Substitutions in an antibody Fv against a bacterial SnoaL-like protein

A helical lysine near the N terminus of the target, a bacterial SnoaL-like domain-containing protein, meets both chains of the starting antibody Fv. The site around it spans helices, loops and strands rich in charged side chains.

Target sequence: MDIKAYWQAVLRQDTPAIREYFWEDAYICWHNTDERFTVEEFIRANCEYPGQWDGEVKRLVQDGDQIAVAVRVWTEDGASSFHAVSFLTVRQGKICAIDEYWGEDGEPPQWRKEKQIGTPIGAGYGDEK

Starting Fv: VH: QVQLQESGPGLVKPSETLSLTCTVSGFPVNKYDLHWVRQAPGKGLEWLGVIDLDGEKEYNTPFTSRLTISVDTSKNQFSLKLSSVTAADTAVYYCARSRLNYLDHWGQGTLVTVSS VL: EIVLTQSPDFQSVTPKEKVTITCRASQSNSSASHWYQQKPDQSPKLLIKHADRLHSGIPSRFSGSGSGTDFTLTINSLEAEDAATYYCQQSHGNILTFGQGTKLEIK

All structures and binding effects here come from computation, and none is measured. Binder residues are marked VH or VL, and numbering runs sequentially along each chain. Each variant is made from, and compared with, the best design so far, called the template.

1. What does P28S, in CDR-H1 of VH, do to predicted binding? It leaves it essentially unchanged. VH Pro28 rests against target Tyr125, whereas serine hydrogen-bonds to target Glu128 through both its backbone and its side chain. One loop contact seems to be traded for another of similar worth, and the template keeps proline.

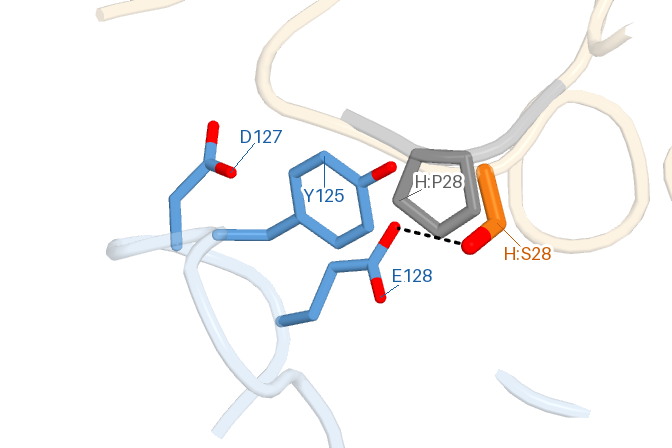
VH P28S is shown with target Tyr125, Asp127 and Glu128, with the old side chain in gray, the new one in orange and target residues in blue. Dashes in these pictures mark polar contacts in a single prediction; some don't hold up in repeat predictions, and the text doesn't count them.

2. How does a variant with VH L100T in CDR-H3 and VL H50R in CDR-L2 fare? It comes out far behind in the prediction. In the template, VH Leu100 lies against target Lys4 and its backbone hydrogen-bonds to target Gln8, while VL His50 packs against target Arg12 and hydrogen-bonds to target Asp54. The variant cannot be placed reliably. Arginine might repel target Arg12 and threonine might pack less well, but their effects cannot be separated, and neither is kept.

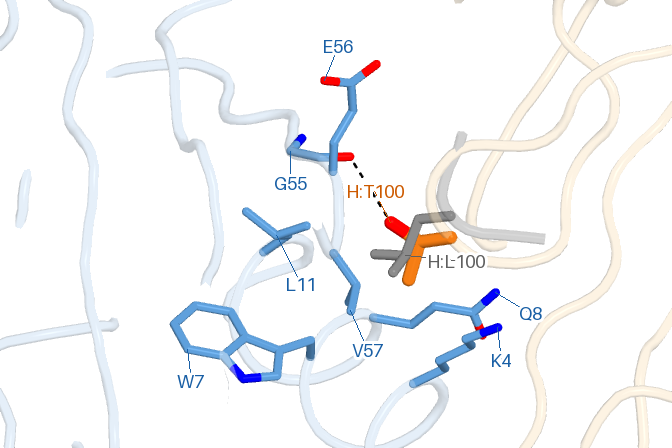
VH L100T is shown among target Lys4, Trp7, Gln8, Leu11 and Val57.

3. What follows from N101E in CDR-H3 of VH? Predicted binding is greatly reduced. VH Asn101 only grazes target Lys4 and Gln8, and with glutamate no dependable complex emerges. The nearby lysine might seem to invite an acid, but this position may lack room for a longer, charged side chain. The template stands.

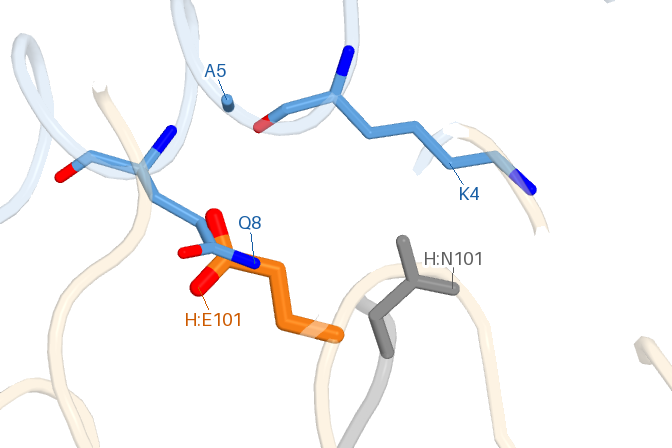
VH N101E is overlaid on the template's pose beside target Lys4, Ala5 and Gln8.

4. Where does VL H50E, in CDR-L2, leave the design? It becomes a much poorer predicted binder. The histidine touches both target Arg12 and target Asp54, while the glutamate variant has no trustworthy binding geometry. An acid could suit the arginine, but it would plausibly repel the aspartate and could not donate a hydrogen bond to it. Histidine stays.

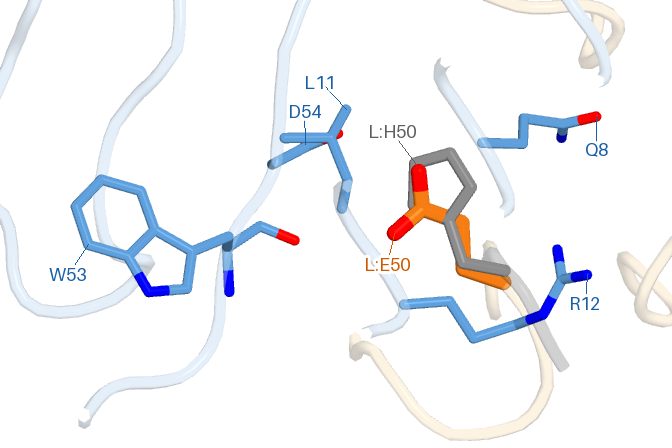
VL H50E is shown with target Gln8, Leu11, Arg12, Trp53 and Asp54.

5. What is the effect of VL H50T in CDR-L2 together with VL N94E in CDR-L3? The pair is computed to be strongly unfavorable. Threonine contacts target Gln8 and Arg12 but lacks the histidine's hydrogen bond to target Asp54. Glutamate turns the asparagine's hydrogen bond with target Lys4 into a salt bridge, and among other shifts VL Lys49 loses its salt bridge to target Glu76. Neither substitution is isolated or kept, though three poor variants lacking VL His50 suggest that its loss matters.

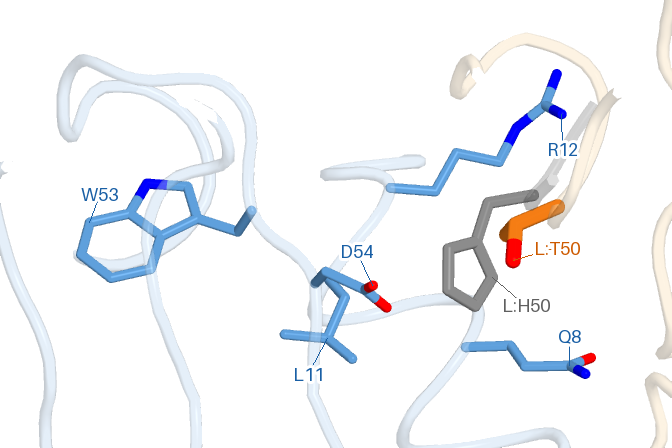
VL H50T appears beside target Gln8, Leu11, Arg12, Trp53 and Asp54.

6. How do N29D and A32V, both in CDR-L1 of VL, affect the prediction? The variant comes out about level with the template. VL residue 29 makes no lasting target contact as either asparagine or aspartate, and valine leans on target Arg12 as alanine does. VL Arg53 loses a hydrogen bond to the backbone of target Leu11. The extra bulk finds no new partner, and both substitutions are set aside.

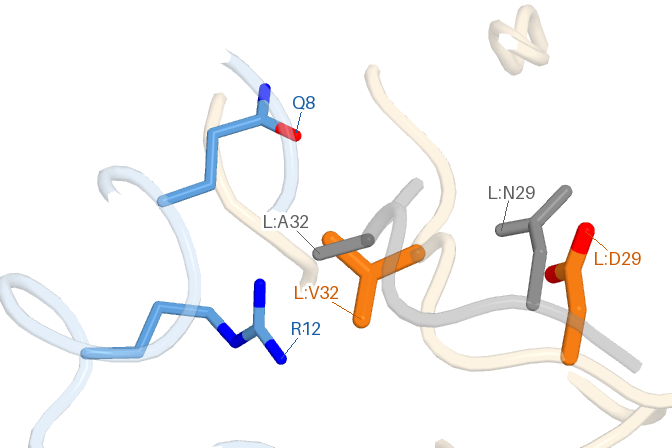
VL A32V and N29D are shown with target Gln8 and Arg12.

7. What happens with D54E in CDR-H2 of VH? Predicted binding is improved. VH Asp54 scarcely reaches target Leu60, whereas glutamate packs against that strand residue and hydrogen-bonds to its backbone. The charge is the same, so the gain probably comes from better placement of the polar group, even though the bond from VL Arg53 to the target Leu11 backbone drops out. This variant becomes the template.

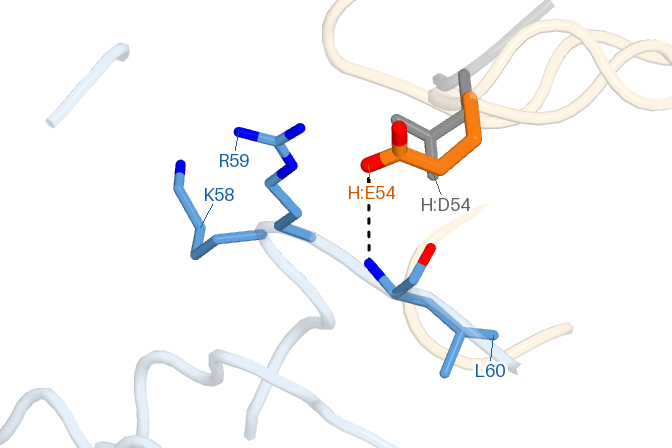
VH D54E is shown next to target Lys58, Arg59 and Leu60.

8. How does VH E54L in CDR-H2 perform alongside VL S31N in CDR-L1? The combination is predicted to impair binding. Leucine still lies against target Leu60, but its side chain cannot hydrogen-bond to the backbone. VL Ser31 brushes target Gln8, and asparagine adds only faint contact with target Asp2 and Ala5. Elsewhere, VH Leu53 shifts from target Lys58 to Arg59, and VL Arg53 loses its bond to the target Trp53 backbone. The missing bond at VH position 54 is a plausible cause, though the pairing leaves this open. Neither substitution is retained.

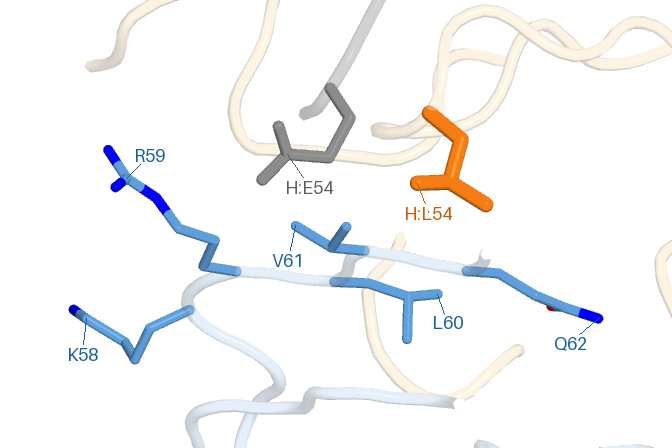
VH E54L is shown along target residues Lys58 to Gln62.

9. What comes of VH Y32N in CDR-H1 with VH R97K in CDR-H3? Predicted binding stays about the same. In this template VH Tyr32 skims target Glu56, Asp127 and Glu128, and asparagine holds no steady contact. VH Arg97 forms a salt bridge with target Asp127, whereas lysine merely brushes target Glu56. That bridge appears to add little, perhaps because the end of the target chain is mobile. The template is unaltered.

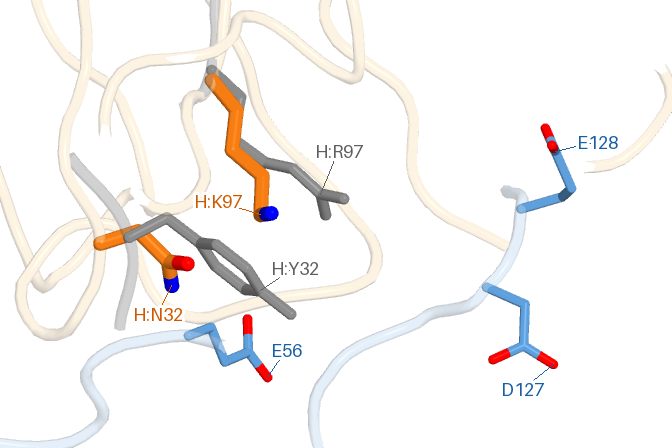
VH Y32N and R97K are shown with target Glu56, Asp127 and Glu128.

10. How does the design respond to Y102N in CDR-H3 of VH? It comes out behind in the prediction. VH Tyr102 both packs against target Asp54 and hydrogen-bonds to it, while asparagine makes no persistent contact. New hydrogen bonds from VL Arg53 to target Gln52 and the target Leu11 backbone apparently do not compensate. The ring probably supplies both surface and the reach for its hydroxyl, and tyrosine remains.

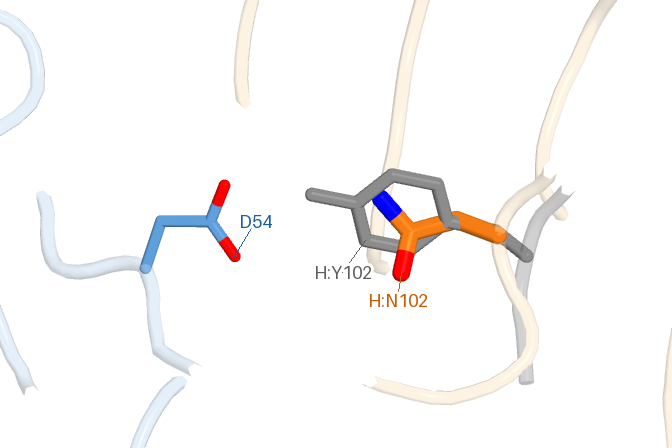
VH Y102N is shown with target Asp54.

11. What do VH N101T in CDR-H3 and VL S30T in CDR-L1 do together? They make a better predicted binder. Where VH Asn101 hardly meets target Lys4 and Gln8, threonine packs against the first and hydrogen-bonds to the second. VL Thr30 keeps the serine's hydrogen bond and packing with target Tyr21 and adds contact with target Ala17 and Glu20. Nearby, VL His50 gains a hydrogen bond to target Gln8, VH Leu100 trades its backbone bond to that residue for packing on target Trp7 and Gln8, and VL Asn94 loses its bond to target Lys4. A hydroxyl paired with a methyl group seems to suit these helices, although neither substitution can be credited alone. Both enter the template.

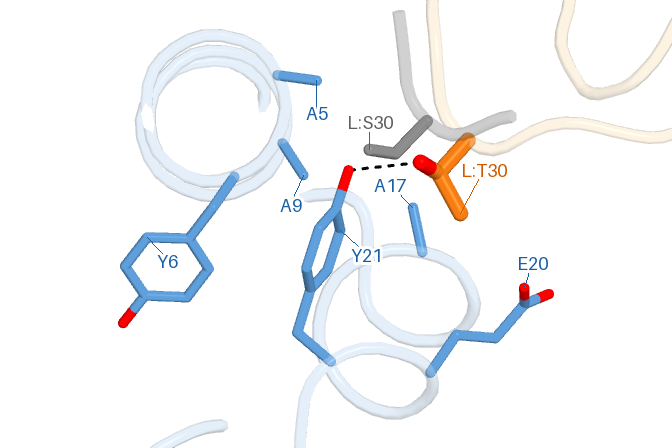
VL S30T is shown among target Ala5, Tyr6, Ala9, Ala17, Glu20 and Tyr21.

12. What is the result of H92F in CDR-L3 of VL? The substitution is computed to be about neutral. VL His92 just brushes target Asp2, and phenylalanine adds only a glancing contact with target Tyr21, while VL Arg53 loses its bond to the target Leu11 backbone. Neither ring seems close enough to contribute much, and histidine is kept.

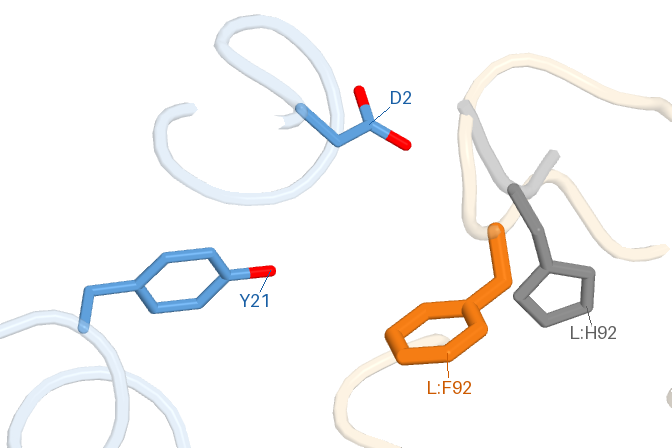
VL H92F is shown with target Asp2 and Tyr21.

13. How does VH E54N, in CDR-H2, compare with the template? Predicted binding is effectively unchanged. Here VH Glu54 forms a salt bridge with target Arg59, packs against target Leu60 and hydrogen-bonds to its backbone. Asparagine keeps only the backbone bond, and VH Leu53 loses its packing on target Val57 and Lys58. Glutamate and asparagine share this bond while aspartate and leucine lack it, suggesting that it counts for more than charge or length. The template keeps glutamate.

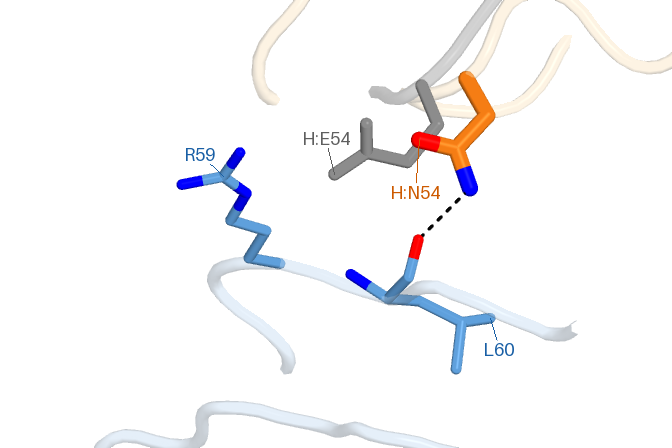
VH E54N is shown beside target Arg59 and Leu60.

14. What happens when VH E54N in CDR-H2 is combined with VL H92F in CDR-L3? The variant comes out neither ahead nor behind in the prediction. Asparagine again retains only the bond to the target Leu60 backbone, and phenylalanine, like histidine, grazes target Asp2. VH Leu53 loses the same strand packing, and VL Ser31 loses a hydrogen bond to target Gln8. The two substitutions show no sign of reinforcing each other, and neither is carried forward.

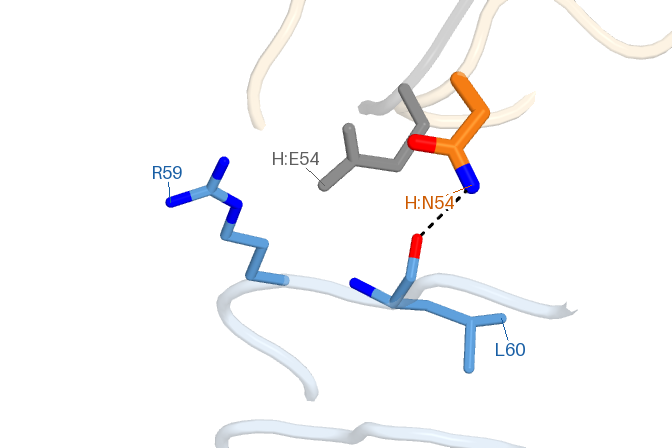
VH E54N is drawn in the combined variant with target Arg59 and Leu60.

The best design overall is variant 11, which carries VH D54E, VH N101T and VL S30T. It is a far better predicted binder than the starting Fv, and its interface is modelled with confidence.

Final Fv: VH: QVQLQESGPGLVKPSETLSLTCTVSGFPVNKYDLHWVRQAPGKGLEWLGVIDLEGEKEYNTPFTSRLTISVDTSKNQFSLKLSSVTAADTAVYYCARSRLTYLDHWGQGTLVTVSS VL: EIVLTQSPDFQSVTPKEKVTITCRASQSNTSASHWYQQKPDQSPKLLIKHADRLHSGIPSRFSGSGSGTDFTLTINSLEAEDAATYYCQQSHGNILTFGQGTKLEIK

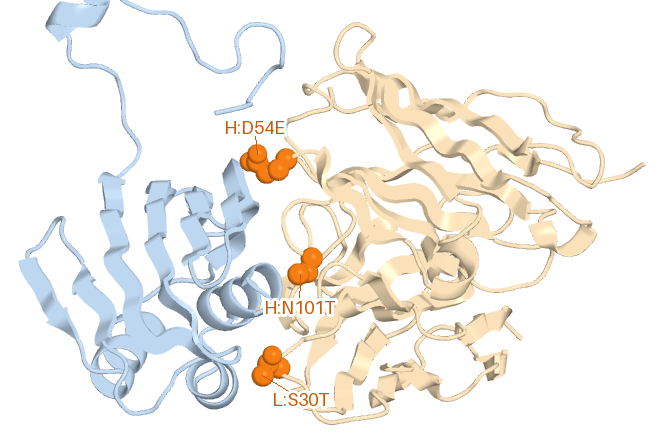
The whole final complex is shown with the target in pale blue, the binder in pale orange and the side chains that differ from the start as orange spheres.

On the target's helices, the predictions favor close packing combined with hydrogen bonds. Target Lys4 is held by an acid, VH Asp33, and flanked by VH Leu100 and Thr101. Target Gln8 hydrogen-bonds with VH Thr101 and with VL Ser31, His34 and His50. Threonines at VH 101 and VL 30 are favored as a pair, their separate contributions unknown.

On the strands, the predictions favor rings that can donate a hydrogen bond to target Asp54, namely VL His50 and VH Tyr102, with VL Lys49 supplying the opposite charge. VH position 54 appears to need a polar group that bonds to the target Leu60 backbone, and glutamate or asparagine serves. VH positions 28, 32 and 97 and VL positions 29, 32 and 92 tolerate the substitutions tried. The predictions argue against replacing VL His50, putting glutamate at VH 101, shortening VH Tyr102 to asparagine and, less certainly, placing a purely nonpolar side chain at VH 54.